Biochemist: The target is the tail fiber assembly protein from Paenibacillus.
Target sequence: MSKIGPKVYYRKTTGEVIYITSQVESPWAVETTKEQDMGFYPQLKGFDPEQVDVLKLEFDKYTEDFTRAKSYWVNPDTGKLEFAYVDTGESKPDYQAPLTEQVSDLKARQDSTEAALLALMDVTKA
Starting binder, the first baseline: SNKDRRLLYVEITAIKNGEEIIQDFALLVKGAKKLTKEQLKEIVEEMKKEVPGDIISIKIELN
No assay stands behind any of this: the structures and the effects on binding are all model predictions. Take the binder's helix first. What does the swap E50->V do?

Structural biologist: It is predicted to weaken binding by a large margin, so the baseline keeps E50. In the baseline, the binder's E50 hydrogen-bonds to the target's Q23 and packs against it. With V50 the model finds no placement it trusts, so there are no new contacts to read. A likely reason is that valine's side chain cannot hydrogen-bond, which leaves the polar Q23 without its partner.

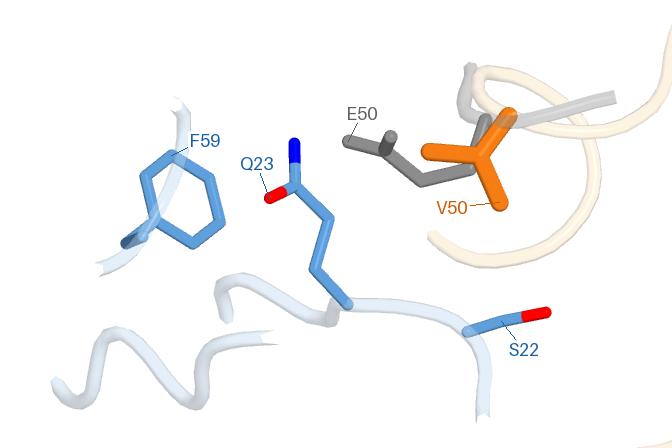
Close-up of E50->V near the target's S22, Q23 and F59, with the old side chain gray, the new one orange and the target's residues blue. Here and below, any dashes link polar atoms that lie close in one sampled model; the text follows the consensus of the predictions, so the two can differ.

Biochemist: The next variant pairs F25->I, in the binder's second strand, with M47->R, in its helix. How does the pair fare?

Structural biologist: The predicted effect is strongly negative, and neither swap is kept. F25 packs on the target's S22, while M47 only grazes the target's V24. The variant has no reliable pose, so its contacts are unknown. Isoleucine lacks phenylalanine's flat ring and arginine brings a charge to a greasy position, so either could be at fault. The pair can't say which.

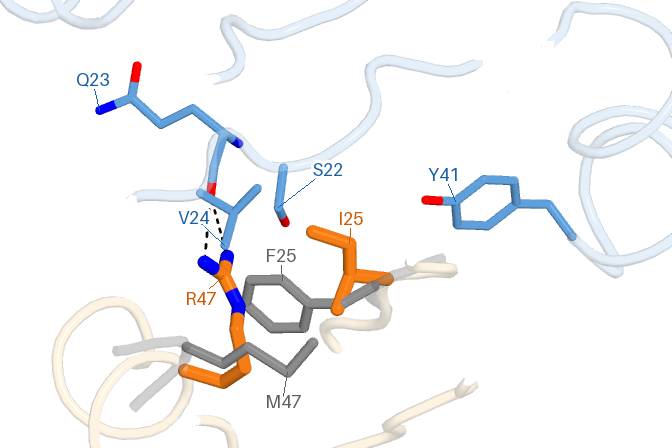
Close-up of F25->I and M47->R near the target's S22, Q23, V24 and Y41.

Biochemist: Now F25->K together with L28->I, both in the second strand?

Structural biologist: This variant is far inferior by the score, and the baseline stands. Before the swaps, F25 covers the target's S22. L28 pairs backbone to backbone with the target's V30, and its side chain packs on the target's V30, T32 and Q36. Afterwards the predicted pose is too uncertain to interpret. Lysine trades an aromatic ring for a charged chain, which may hurt, but L28->I came along and could share the blame.

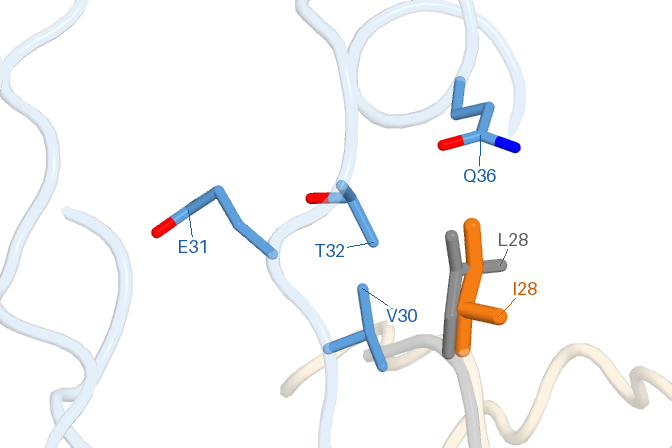
Close-up of L28->I near the target's V30, E31, T32 and Q36.

Biochemist: Staying in that strand, what about A26->G with L27->I?

Structural biologist: That pair is predicted to strengthen binding, so G26 and I27 join the baseline. G26 keeps its backbone hydrogen bond to the target's Y41 but loses the small side chain that touched it. I27 packs on the target's V24 and A29, just as L27 did. The binder's M47 now packs on V24 as well. That extra greasy contact may help, though the gain can't be assigned to either swap.

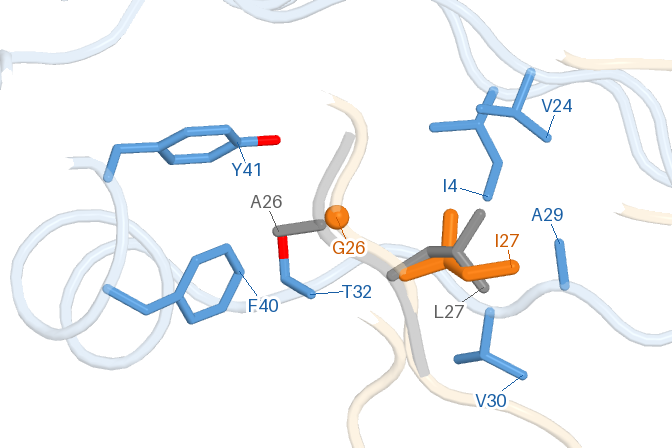
Close-up of L27->I and A26->G near the target's I4, V24, A29, V30, T32, F40 and Y41.

Biochemist: Next come Y9->W in the first strand and F25->D in the second. Does the new baseline tolerate them?

Structural biologist: No, the pair is computed to be highly unfavorable, and both residues stay as they were. Y9 packs on the target's F40 and Y41, and F25 on the target's S22 and V24. The variant gives no dependable pose. Aspartate puts a charge where a ring lay against V24, a plausible source of trouble, but the larger tryptophan at position 9 isn't cleared either.

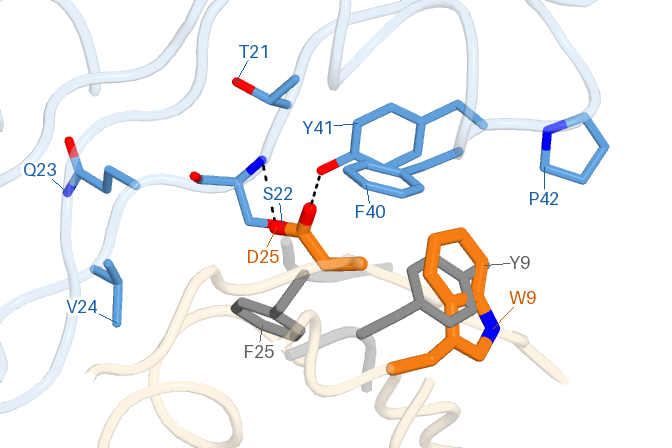
Close-up of F25->D and Y9->W near the target's T21, S22, Q23, V24, F40, Y41 and P42.

Biochemist: Consider R5->L in the first strand, combined with L28->I in the second.

Structural biologist: The variant is inferior by the score, and it is not carried forward. Here the model does give a pose, but a shifted one. L5 packs on the target's F40, where R5 had packed on V30. I28 keeps the backbone pairing with V30, but its side chain now meets T32, F40 and Y41. The binder's N2 and L7 gain contacts on the target, while Y9 loses both F40 and Y41, and Q23 loses its hydrogen bond to the target's S22. Perhaps the new contacts don't repay those losses; the two swaps can't be separated.

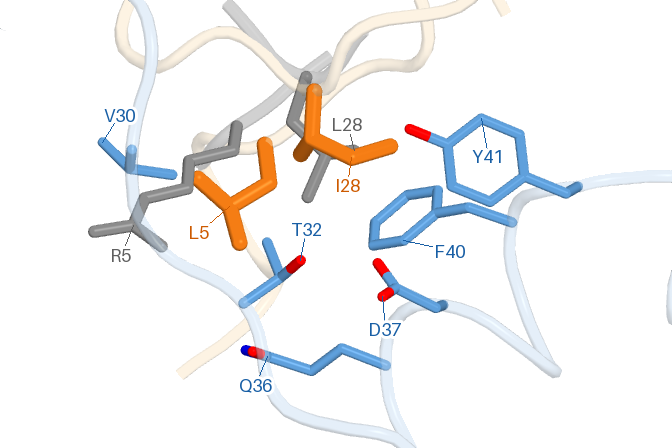
Close-up of L28->I and R5->L, with the old binder laid onto the new pose, near the target's V30, T32, Q36, D37, F40 and Y41.

Biochemist: Now a single swap in the helix, E46->Q?

Structural biologist: It scores about level with the baseline, so E46 stays. E46 packs on the target's E25, and the two negative charges sit close together. Q46 still packs on E25, without the like charge. Removing that repulsion apparently counts for little by itself.

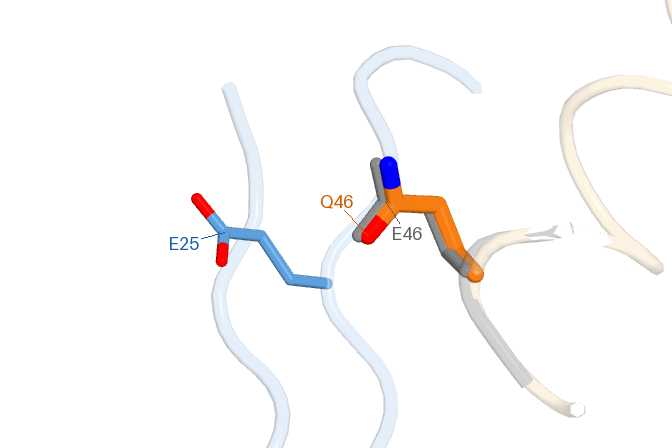
Close-up of E46->Q near the target's E25.

Biochemist: And E46->R, paired with Y9->F in the first strand?

Structural biologist: This one is computed to be favorable, so F9 and R46 enter the baseline. R46 reaches the target's M1, S26 and P27 as well as E25, where E46 met E25 alone. F9 holds the same two target residues as Y9 did, F40 and Y41. The binder's E42 also picks up the target's P27. A positive charge beside the negative E25 is a sensible explanation, but Y9->F may contribute too.

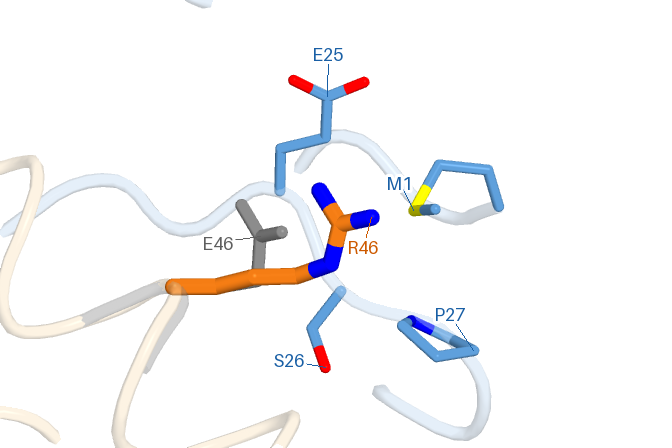
Close-up of E46->R near the target's M1, E25, S26 and P27.

Biochemist: What if both F9 and E42 become leucine, F9->L and E42->L?

Structural biologist: The model expects much weaker binding, and the baseline doesn't move. F9 packs on the target's F40 and Y41, and E42, in the helix, on the target's P27 and W28. No trustworthy pose comes back for the double variant. Leucine has no aromatic ring to lay against F40 and Y41, which may matter, but the loss of charge at position 42 is tangled up with it.

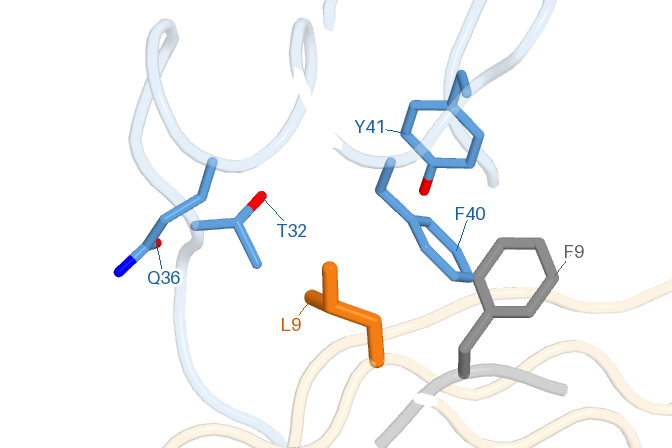
Close-up of F9->L near the target's T32, Q36, F40 and Y41.

Biochemist: Try I27->L, which restores the original residue, along with R46->Q.

Structural biologist: The predicted effect is negative, so I27 and R46 remain. L27 touches the same target residues as I27, V24 and A29. Q46 keeps only E25, giving up M1, S26 and P27. The binder's F25 and M47 also lose their contact with V24. The shorter, uncharged glutamine probably accounts for some of the loss, but I27->L can't be ruled out.

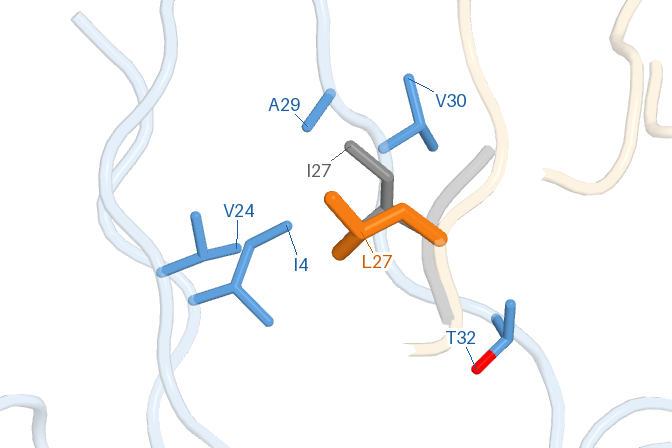
Close-up of I27->L near the target's I4, V24, A29, V30 and T32.

Biochemist: Still in the second strand, how about G26->V with K30->W?

Structural biologist: That variant is predicted to weaken binding, and neither swap is adopted. V26 packs on the target's F40 and Y41, but the backbone hydrogen bond that G26 made to Y41 is gone. W30 still packs on the target's V30, but it loses K30's backbone pairing and packing with the target's W28. The bulkier side chains may disturb the strand's pairing with the target, though which swap costs more is unknown.

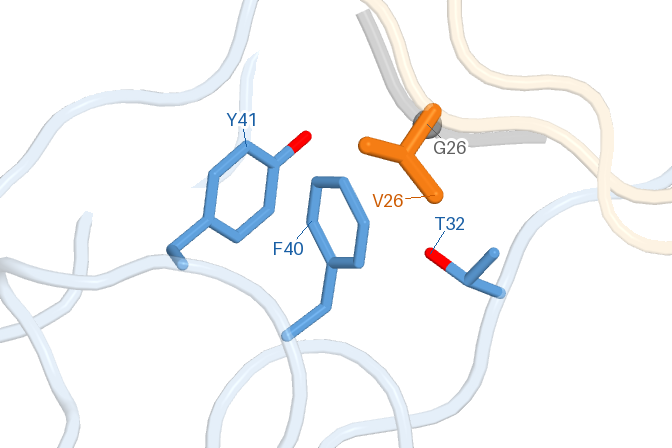
Close-up of G26->V near the target's T32, F40 and Y41.

Biochemist: I27->L again, this time with E50->N in the helix?

Structural biologist: The pair is far inferior by the score, and the baseline holds. I27 packs on the target's V24 and A29; E50 hydrogen-bonds to the target's Q23 and packs on it. The new pose is too unsure to show what replaces them. Asparagine is polar but shorter than glutamate, so it may not reach Q23, although I27->L could also play a part.

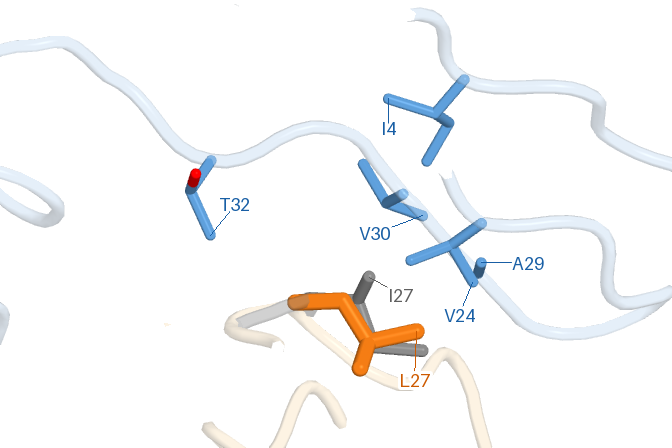
Close-up of I27->L near the target's I4, V24, A29, V30 and T32.

Biochemist: Next, a proline in the first strand: L7->P, alone.

Structural biologist: It is predicted to strengthen binding, and P7 joins the baseline. The contacts don't explain why. L7 packs on the target's F40, and P7 has no lasting contact with the target. The binder's F25, I27 and M47 all lose the target's V24 too. The gain belongs to this swap, but its cause stays open.

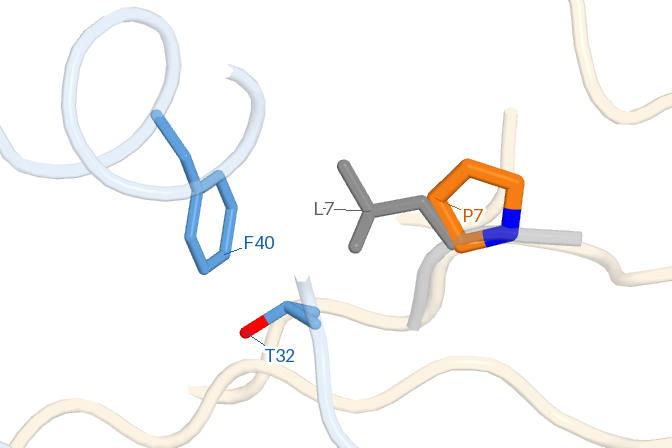
Close-up of L7->P near the target's T32 and F40.

Biochemist: F9->V and E42->W make up another pair. What happens?

Structural biologist: Binding is predicted to suffer badly, so F9 and E42 stay. In this baseline F9 packs on the target's F40, and E42 on P27 and W28. The variant's own pose can't be relied on. Valine is smaller than phenylalanine and has no ring, so it probably covers F40 less well, but bulky W42 is an equally open suspect.

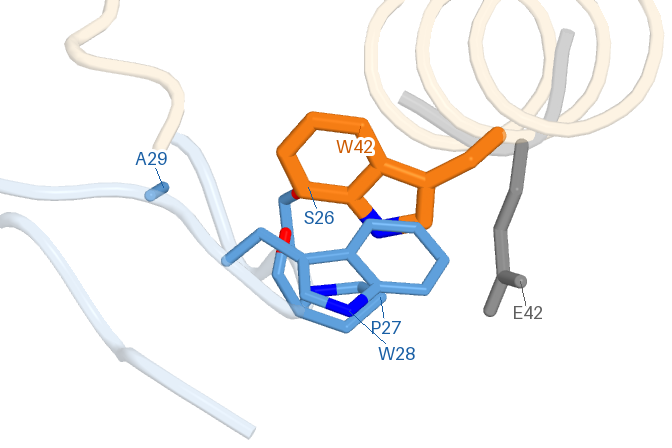
Close-up of E42->W, with the variant laid onto the earlier design's pose, near the target's S26, P27, W28 and A29.

Biochemist: What about tyrosine at that helix position, E42->Y, with L28->I?

Structural biologist: Computed to be very unfavorable, this pair leaves the baseline unchanged. L28 pairs with the backbone of the target's V30 and packs on V30, T32 and Q36, while E42 packs on P27 and W28. Again the model commits to no pose. Losing the glutamate's charge may hurt, but L28->I changes a well-packed residue at the same time.

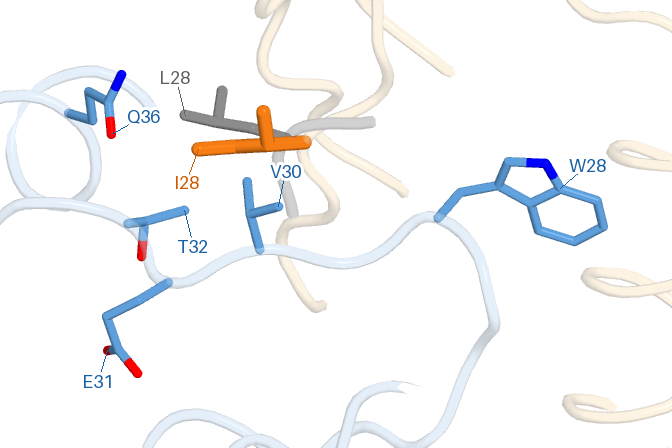
Close-up of L28->I near the target's W28, V30, E31, T32 and Q36.

Biochemist: Then take position 28 by itself, with L28->V.

Structural biologist: The predicted effect is strongly negative, and L28 stays. This time the pose is readable. V28 keeps the backbone pairing with the target's V30 and still packs on V30 and T32, but it no longer touches Q36. Valine's shorter side chain likely falls short there. With no second swap, the loss is down to this position.

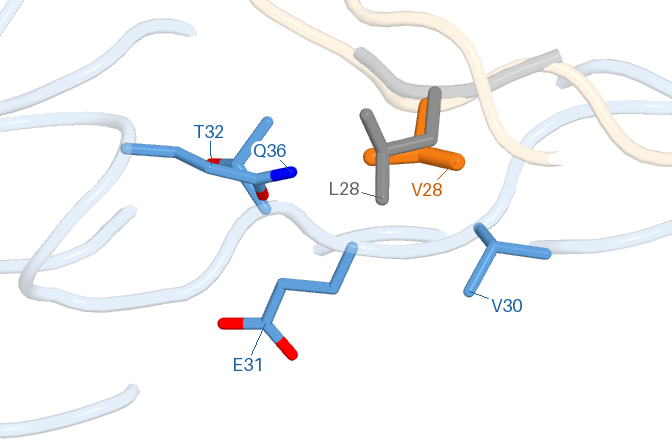
Close-up of L28->V near the target's V30, E31, T32 and Q36.

Biochemist: V10->A is also a single swap, in the first strand. Does it matter?

Structural biologist: Yes, it is predicted to weaken binding greatly, so V10 is retained. Yet V10 has no steady contact with the target, and A10 gives no firm pose, so the interface doesn't account for the result. The smaller alanine may pack less well inside the binder itself, but that is only a guess.

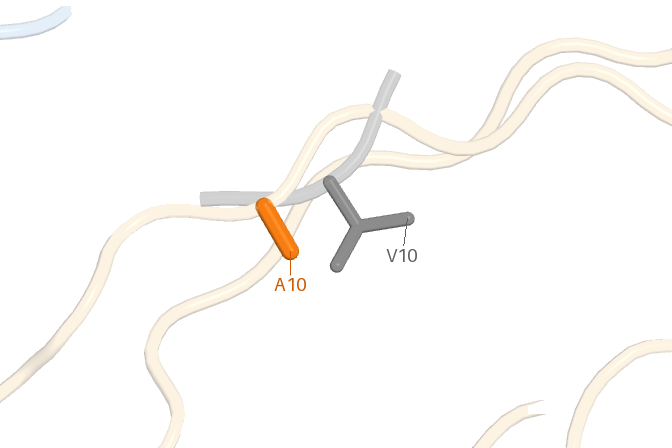
Close-up of V10->A, where no target residue is close enough to be drawn.

Biochemist: Now F9->M in the first strand, with D24->K in the second?

Structural biologist: The pair scores far below the baseline and is dropped. F9 packs on the target's F40. D24 makes a backbone hydrogen bond to the target's S22, and its side chain packs on Y41. What the variant does instead is unclear, as its pose is not credible. Methionine is greasy but not aromatic, which may weaken the contact with F40, and D24->K could be equally responsible.

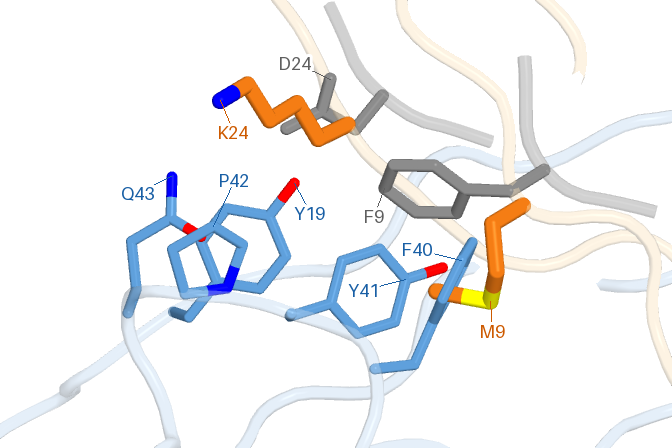
Close-up of D24->K and F9->M, with the variant laid onto the earlier design's pose, near the target's Y19, F40, Y41, P42 and Q43.

Biochemist: And D24->Y, with G26->A bringing back the original alanine?

Structural biologist: This variant is superior by the score, so Y24 and A26 are taken into the baseline. Y24 keeps the backbone hydrogen bond to S22 and packs on P42 and Q43 as well as Y41. A26 keeps its backbone hydrogen bond to Y41 and adds packing on F40 and Y41. The binder's P7 now packs on F40 too. The large aromatic ring at position 24 probably covers more of the target, though A26 may share the credit.

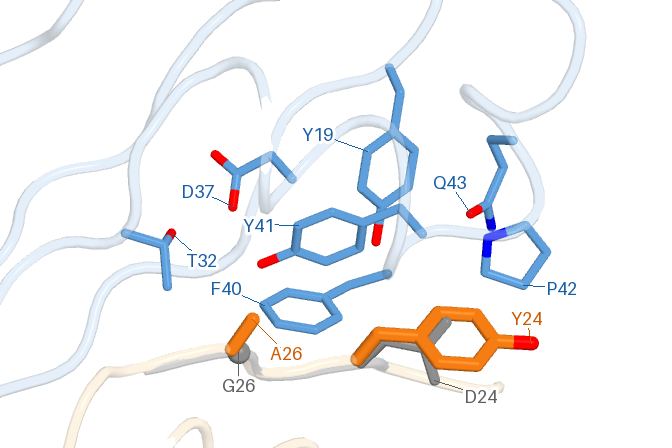
Close-up of D24->Y and G26->A near the target's Y19, T32, D37, F40, Y41, P42 and Q43.

Biochemist: Which design comes out best overall?

Structural biologist: That last variant does, and it is predicted to bind far better than the starting design. It differs from the start by L7->P, Y9->F, D24->Y, L27->I and E46->R; position 26 is alanine again.
Best design: SNKDRRPLFVEITAIKNGEEIIQYFAILVKGAKKLTKEQLKEIVERMKKEVPGDIISIKIELN

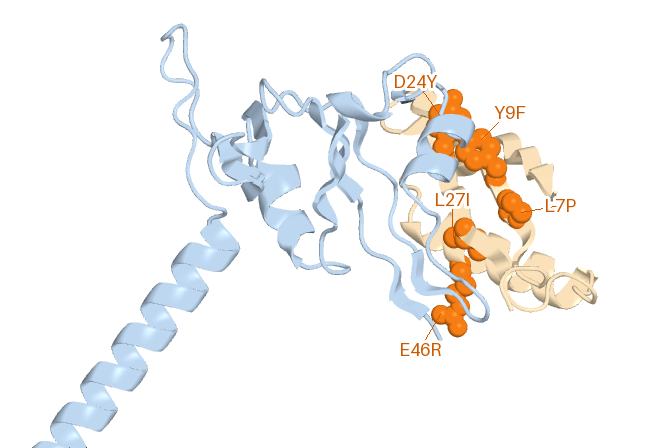
The whole final complex, with the target pale blue, the binder pale orange and the side chains that differ from the start as orange spheres.

Biochemist: So what does this target want from a binder?

Structural biologist: The predictions favor a second strand that pairs with the target's backbone at W28 and V30, with leucine at 28. Valine alone fails there, and isoleucine fares poorly in every pair that includes it. Around the target's F40 and Y41 they favor aromatic rings: phenylalanine at 9, and tyrosine at 24, though Y24 arrived together with A26. Leucine, valine and methionine at 9 all do badly, each alongside another swap. Phenylalanine at 25 looks worth keeping, since isoleucine, lysine and aspartate all sit in failed pairs.

Biochemist: And the helix?

Structural biologist: There they favor glutamate at 50 to hold the target's Q23; valine alone is costly. At 46, arginine suits the negative E25 and its neighbors, while glutamine alone gains nothing over glutamate. Glutamate at 42 is best left beside P27 and W28, because leucine, tryptophan and tyrosine all appear in failing pairs.

Biochemist: Where is the evidence thinnest?

Structural biologist: At position 26, glycine and alanine each arrive in a winning pair, so neither is clearly better, and valine looks risky. Isoleucine at 27 has only paired evidence behind it. Proline at 7 helps by itself for no visible reason, and V10 matters without touching the target. So the advice is to avoid trimming L28 or V10, to avoid charge at 25, and to treat the paired results as leads to be separated, one swap at a time.